# Side-chain swaps in a minibinder against a Citrobacter rodentium prophage protein

The target was a prophage protein from Citrobacter rodentium.

Target sequence: MITPKEAEKRTREIVAEYISVCGCENPNHIRQVLIKLISMASHAIVATNGLDQAIYALHATSDHLRKLPPLYELEITEEGHVRIIGVSRH

Starting binder sequence: SDLEYLRIIREALRKAKKADENEAWTIKANLSEEHAIDAFEFAESEDPEVRELAKEVLELFEKVMYSKEDLEEFEEEYRERKRRRQ

This is the structural model for those sequences.
């Protein structure tokens, strides 16, 4: 089983690559393709752990987003590639 | 506020410590190394209440989520970010 640290690193890489290959031209396109990713990941939890666990996971994530400031921002390189970087608090 | 931020993280870590493996992973999946990096900065706060709470949060991170080696890496990242700002 990978560690939480390794899972975060791999997830950053996967999400950034997904956004890049989807050909997003504006922030709304990024929102749209990420909603698809959230939907598919949630259905995978349903298939493996059941509906109640998927709903619990979504609520836990939503609650976290509500309570804490943003952790990341998106950087687009001159070549058009997407990176997810940590936000400096200061 | 800095205290509210740290209290939210502390409560999440306390809950993860008491939870079964699956529930603890759900909580940990919503925590980030960025929270630990922030806690290293808060541990140097001029406010003693913020400093002490940050130290408690870092101890909980070590017990619940990160190895000592992981936390040393996050502390170095904090110090590198601080040097770049100066």
């Amino acid at each position: 089983m990978i560690t939480p640290k390794e899972a975060e690193k791999r997830t950053r890489e996967i999400v950034a690559e997904y956004i890049s290959v989807c050909g997003c031209e504006n922030p709304n396109h990024i929102r749209q393709v990420l909603i698809k990713l959230i939907s598919m990941a949630s259905h995978a939890i349903v298939a493996t752990n059941g509906l109640d666990q998927a709903i619990y996971a979504l609520h836990a994530t939503s609650d976290h987003l509500r309570k804490l400031p943003p952790l990341y921002e998106l950087e687009i390189t001159e070549e058009g590639h997407v990176r997810i970087i940590g936000v400096s608090r200061h | 506020s800095d205290l509210e931020y740290l209290r939210i993280i502390r409560e999440a870590l306390r809950k993860a410590k008491k939870a079964d493996e699956n529930e603890a992973w759900t909580i940990k999946a919503n925590l980030s190394e960025e929270h630990a990096i922030d806690a290293f900065e808060f541990a140097e706060s001029e406010d003693p209440e913020v400093r002490e709470l940050a130290k408690e949060v870092l101890e909980l991170f070590e017990k619940v989520m990160y190895s000592k080696e992981d936390l040393e890496e996050f502390e170095e990242e904090y110090r590198e970010r601080k040097r770049r700002r100066q």

All structures and outcomes described here were predicted by computation, and none was measured experimentally.

## Round 1: L31I

After L31I, the predicted affinity for the target was about the same, and the starting design was retained. In a binder loop, L31 had only grazed the target's E8 and H64, and isoleucine grazed E8 alone. Elsewhere, the binder's E33 gained a salt bridge to the target's R12. Exchanging similar hydrophobic side chains with so little contact apparently mattered little.

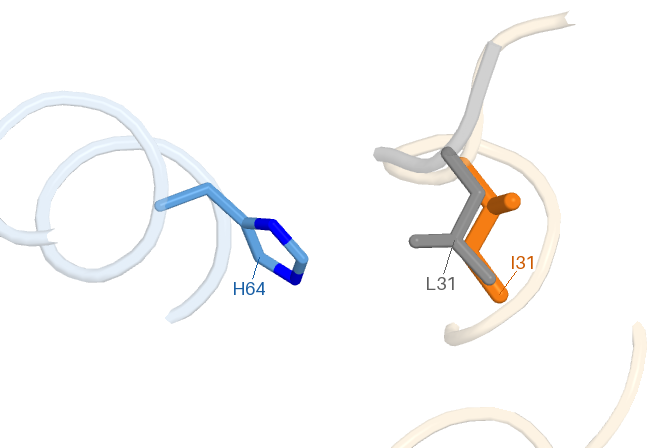
L31I near the target's H64, with the old side chain in gray, the new one in orange and target residues in blue. Throughout, dashed lines are the polar contacts of just the one model drawn; the text counts only contacts that most of the models share.

## Round 2: F42I/M65F

For F42I/M65F, the computed verdict was weaker binding, and the pair was dropped. In the binder's third helix, F42 had rested against the target's R89, which the smaller isoleucine hardly reached. In the fourth helix, phenylalanine preserved the contact M65 had made with the target's P4. Poorer packing at R89 may explain the loss, although neither swap was tested alone.

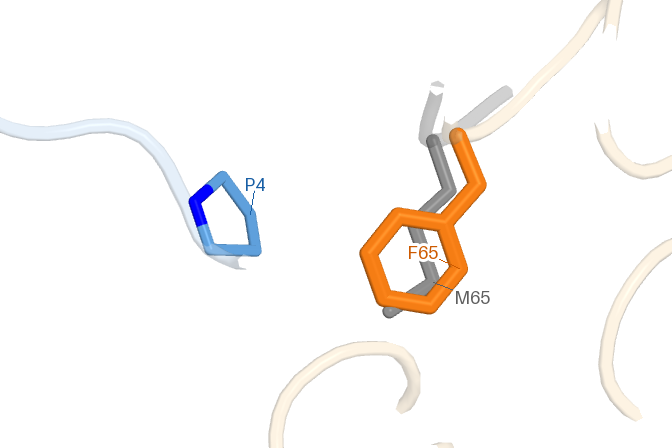
M65F beside the target's P4.

## Round 3: E33Y/Y66K

With E33Y/Y66K in place, the binder was predicted to fall far short of the best design so far, and both swaps were discarded. The binder's E33 had formed a backbone hydrogen bond to the target's E8 despite their like charges, while its loop residue Y66 had brushed the target's K5 and E8. The variant could not be placed reliably on the target, so its contacts offered no explanation.

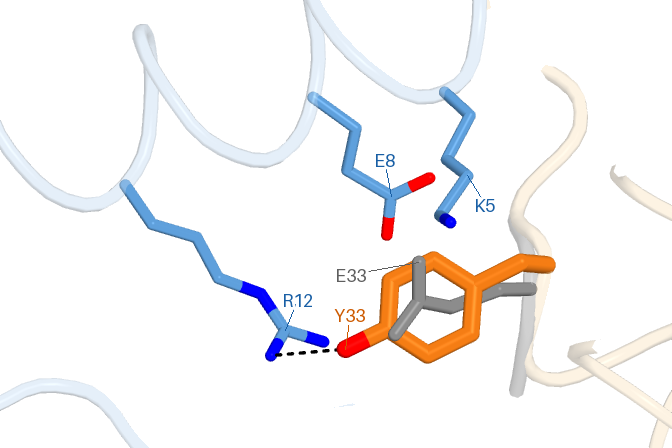
E33Y with the target's K5, E8 and R12.

## Round 4: E33L/D70E

The effect of E33L/D70E was to reduce predicted binding, and it was not kept. Leucine at binder position 33 retained the backbone hydrogen bond to the target's E8 and replaced a like-charge approach with packing. In the binder's fifth helix, however, E70 merely lay against the target's K5, where D70 had formed a salt bridge. Losing that bridge may have outweighed any relief of repulsion, but the two effects were not separated.

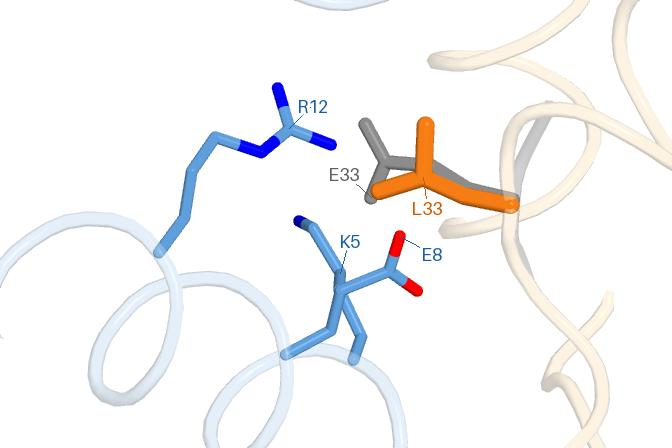
E33L with the target's K5, E8 and R12.

## Round 5: E34M/H35Y

Relative to the best design so far, E34M/H35Y strengthened the modelled interaction, and both swaps were carried forward. In the binder's third helix, E34 had formed a salt bridge with the target's R12 and touched G86. Methionine instead lay along the target's L71, G86, V87 and S88, while the binder's E33 took over the bridge.

The binder's H35 had contacted the target's L71. Tyrosine extended this packing to H64 and L68 and hydrogen-bonded to H64. Together, the new side chains probably covered this partly hydrophobic surface better, though their separate contributions remained unknown.

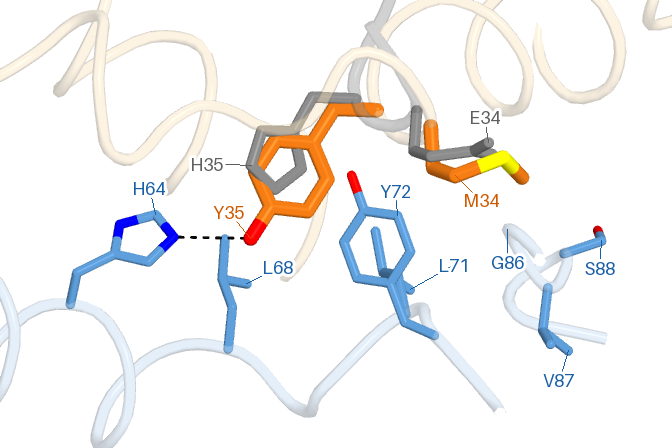
E34M/H35Y with the target's H64, L68, L71, Y72, G86, V87 and S88.

## Round 6: F42D

After F42D, the predicted affinity was far higher, and this variant became the best design so far. The binder's F42 had by then made only glancing contact with the target's R89 and H90. Aspartate formed a salt bridge with R89 and a hydrogen bond to H90. The large gain from this single swap suggested that the target's basic, polar tail suited a carboxylate much better than a loosely placed ring.

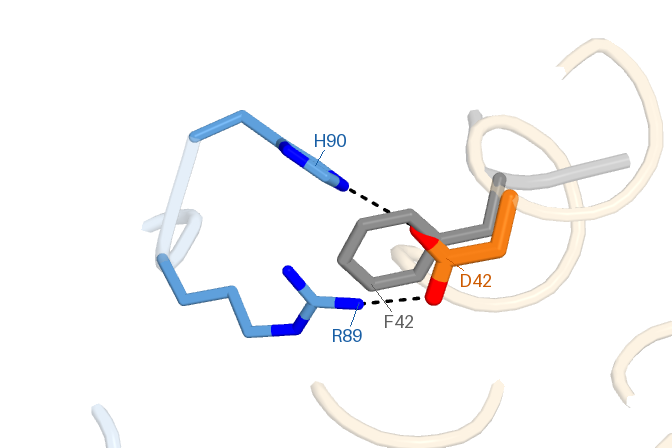
F42D with the target's R89 and H90.

## Round 7: Y5F

For Y5F, the computed verdict was much weaker binding, so tyrosine stayed. In the binder's first helix, Y5 had nestled against the target's L68 and R89, and phenylalanine kept these contacts while adding P69. Elsewhere, hydrogen bonds from the binder's Y35 and the N30 backbone to the target's H64 disappeared, as did the contact between binder M34 and target V87. Removing the hydroxyl may have shifted how the binder sat, since the local contacts did not account for so large a loss.

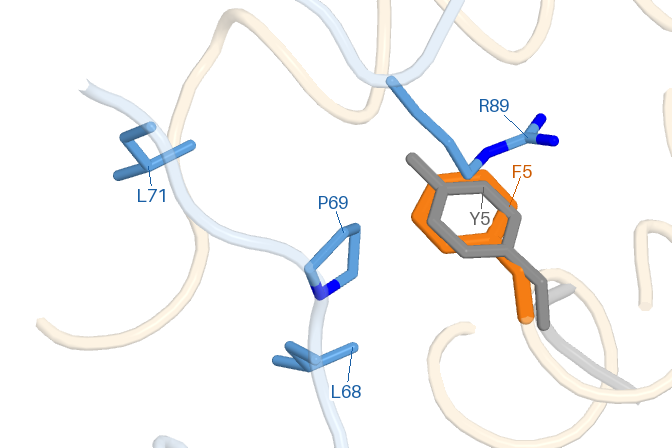
Y5F with the target's L68, P69, L71 and R89.

## Round 8: A12D

With A12D in place, the binder was predicted roughly to match the best design so far, and the swap was not adopted. In the binder's first helix, A12 had no stable contact with the target, whereas aspartate formed a salt bridge with the target's K67. Exposed ion pairs often barely repay the cost of displacing water, which may explain the lack of benefit.

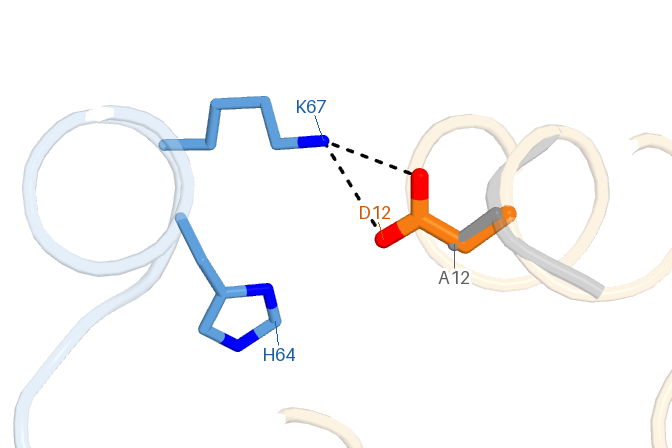
A12D with the target's H64 and K67.

## Round 9: D42Y

What D42Y did was reduce predicted binding, and aspartate was retained. Tyrosine at binder position 42 hydrogen-bonded to the target's R89 and leaned on H90, but it lacked aspartate's salt bridge to the former and hydrogen bond to the latter. A neutral polar group thus seemed an inadequate substitute for the negative charge.

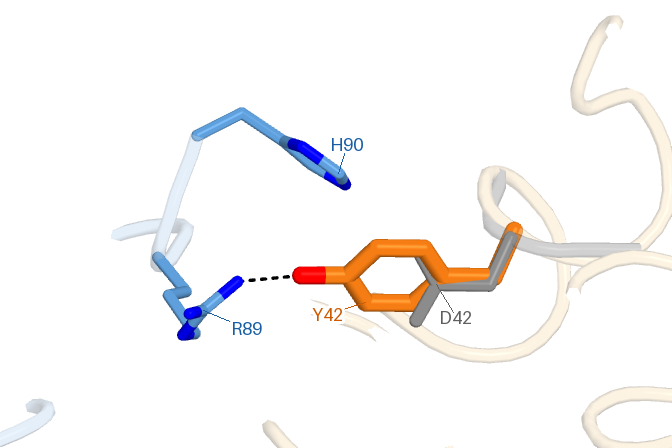
D42Y with the target's R89 and H90.

## Round 10: L31I/D38Q

Relative to the best design so far, L31I/D38Q weakened the modelled interaction and was set aside. Binder residue 31 still only skimmed the target's E8 and H64. In the third helix, glutamine preserved the hydrogen bonds of D38 to the target's S88 and R89 backbone, but its packing moved from S88 and H90 to R89. The binder's D42 also lost its salt bridge to R89.

Because L31I had been neutral on the starting design, D38Q was the likelier cause, perhaps by disturbing that bridge, though it was never tested alone.

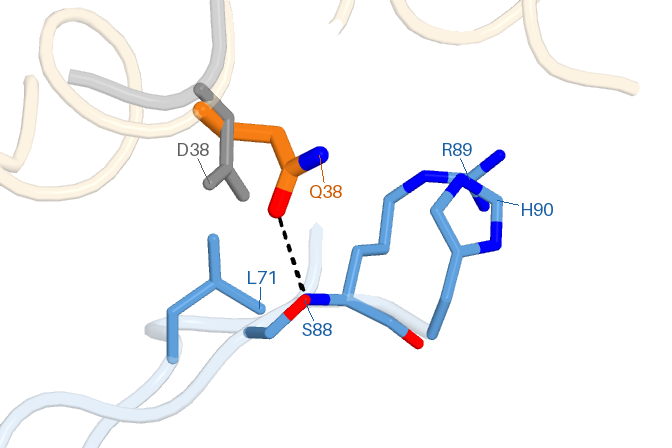
D38Q with the target's L71, S88, R89 and H90.

## Round 11: F74L

After F74L, the predicted affinity was lower, and phenylalanine was kept. Both side chains, in the binder's fifth helix, lay against the target's K5, so the contacts did not explain the difference. The broader aromatic face may have covered the lysine's aliphatic stem more effectively.

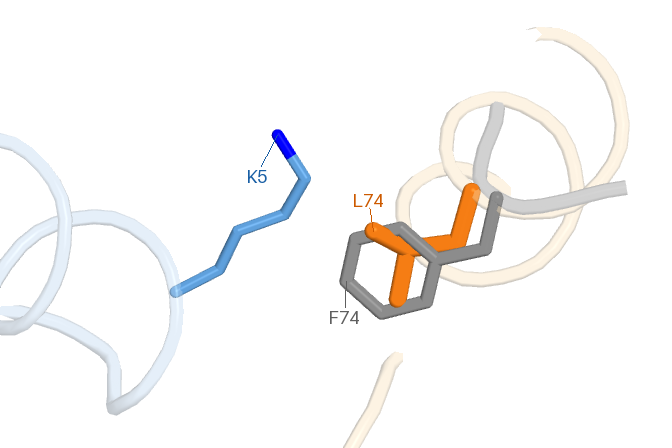
F74L beside the target's K5.

## Round 12: E23D/L31F

For E23D/L31F, the computed verdict was stronger binding, and the pair was carried forward. In the binder's second helix, E23 had by then scarcely reached the target's Y56, while the shorter aspartate hydrogen-bonded to it. In the following loop, phenylalanine settled against the target's H64, which L31 had only brushed.

The binder's W25 also gained contact with the target's A7, although its S32 lost a hydrogen bond to the target's Y72. Either a better-placed carboxylate or ring-to-ring packing could have supplied the gain.

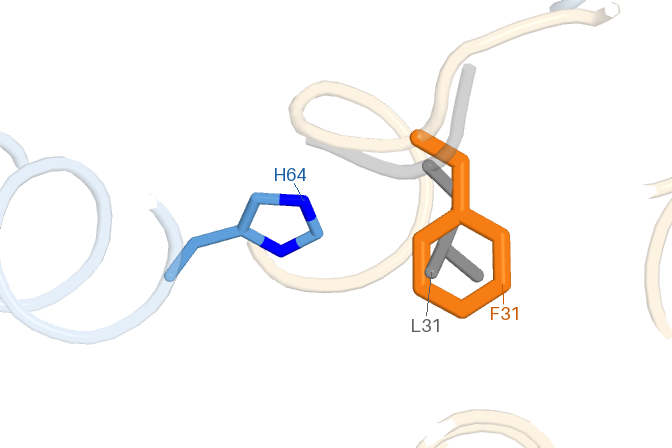
L31F beside the target's H64.

## Round 13: D42Y

With D42Y introduced into the updated design, the binder was predicted to underperform the best design so far, and aspartate again stayed. Tyrosine hydrogen-bonded to the target's R89 but provided neither the salt bridge nor the hydrogen bond to H90. The binder's E41 also lost contact with H90. The agreement with round 9 supported a preference for negative charge here.

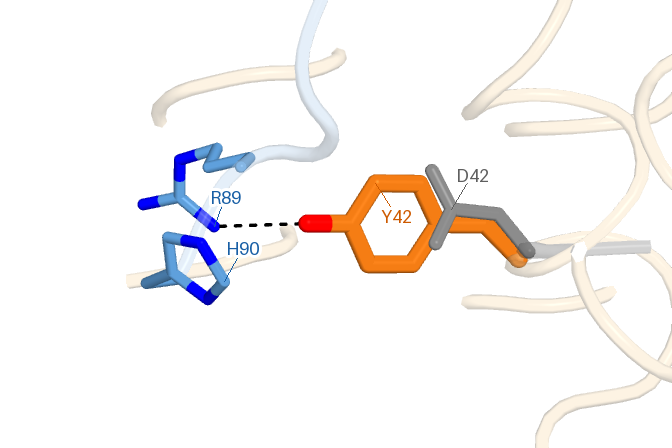
D42Y with the target's R89 and H90.

## Round 14: Y78F

What Y78F did was leave predicted binding essentially as it was, and it was not taken up. Neither ring at this position in the binder's fifth helix made lasting contact with the target, which probably made the hydroxyl dispensable. The binder's Y66 lost contact with the target's K5 without evident cost.

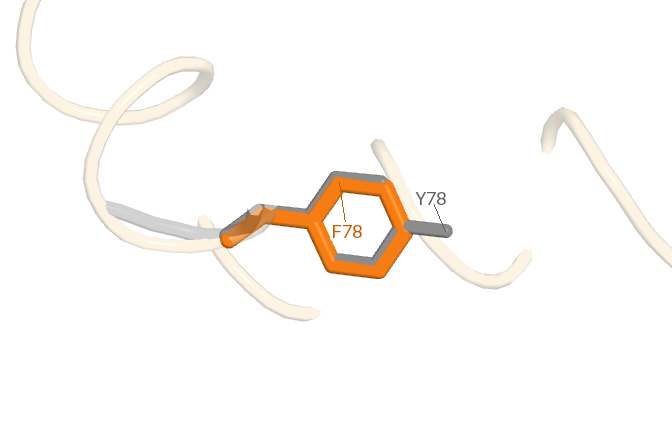
Y78F, with no target residue close enough to be drawn.

## Round 15: E46D

Relative to the best design so far, E46D made the modelled interaction neither appreciably stronger nor weaker, and glutamate remained. This binder loop position had no persistent target contact with either residue. Shortening the side chain while conserving its charge presumably left the interface undisturbed.

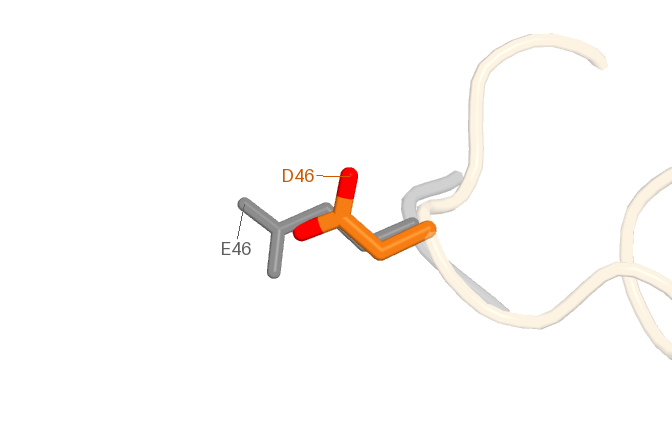
E46D, with no target residue close enough to be drawn.

## Round 16: N30I/E73Y

After N30I/E73Y, the predicted affinity was far lower, and both swaps were rejected. In the binder's second helix, N30 had fitted against the target's T61 and H64, with a hydrogen bond to T61 and a backbone hydrogen bond to H64. In the fifth helix, E73 had formed a salt bridge with the target's K5.

No dependable bound arrangement emerged for the variant. Isoleucine has no side-chain hydrogen-bonding group and tyrosine has no charge, so either swap, or both, could have been responsible.

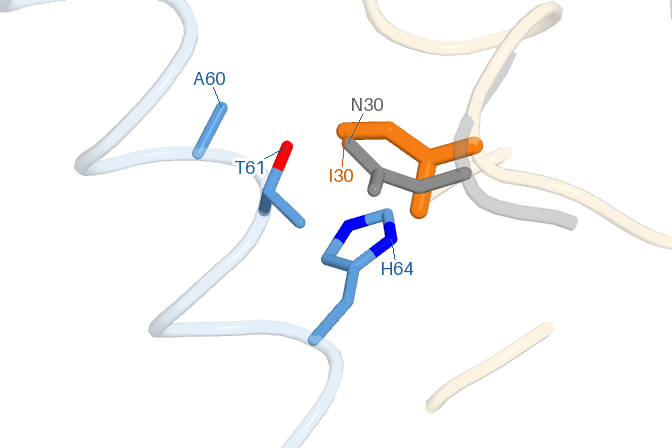
N30I with the target's A60, T61 and H64.

## The final design and the target's preferences

The best design overall came from round 12 and carried E23D/L31F/E34M/H35Y/F42D. It was predicted to bind far more strongly than the starting design, with a confidently modelled interface.

Final binder sequence: SDLEYLRIIREALRKAKKADENDAWTIKANFSEMYAIDAFEDAESEDPEVRELAKEVLELFEKVMYSKEDLEEFEEEYRERKRRRQ

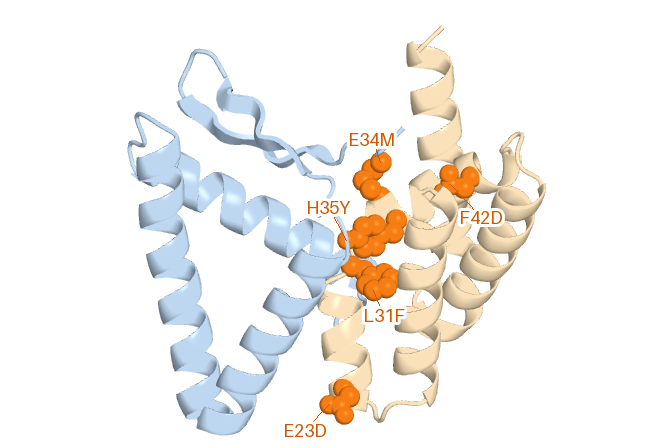
The final complex, with the target in pale blue, the binder in pale orange and the side chains that differ from the start as orange spheres.

The predictions favored acidic side chains facing the target's tail, from S88 to H90. The clearest case was aspartate at binder position 42, supported by D38 and D2. They also favored hydrophobic and aromatic binder residues across the target's H64, L68, L71 and the stretch from G86 to S88. These were Y5, F31, M34 and Y35, although the last three were introduced only in paired swaps.

Around the target's K5, the models preferred phenylalanine to leucine at binder position 74, with acidic D70 and E73 nearby. Short polar side chains at binder positions 23 and 30 supplied hydrogen bonds to the target's Y56 and T61, and the binder's E33 paired with the target's R12, though none was varied alone.

The predictions argued against removing the hydroxyl of the binder's Y5, placing an aromatic ring at position 42 or shrinking F74. More tentatively, they disfavored replacing the binder's N30, E33, D38, D70 or E73. Neither an added salt bridge to the target's K67 nor conservative swaps away from the interface offered a predicted gain.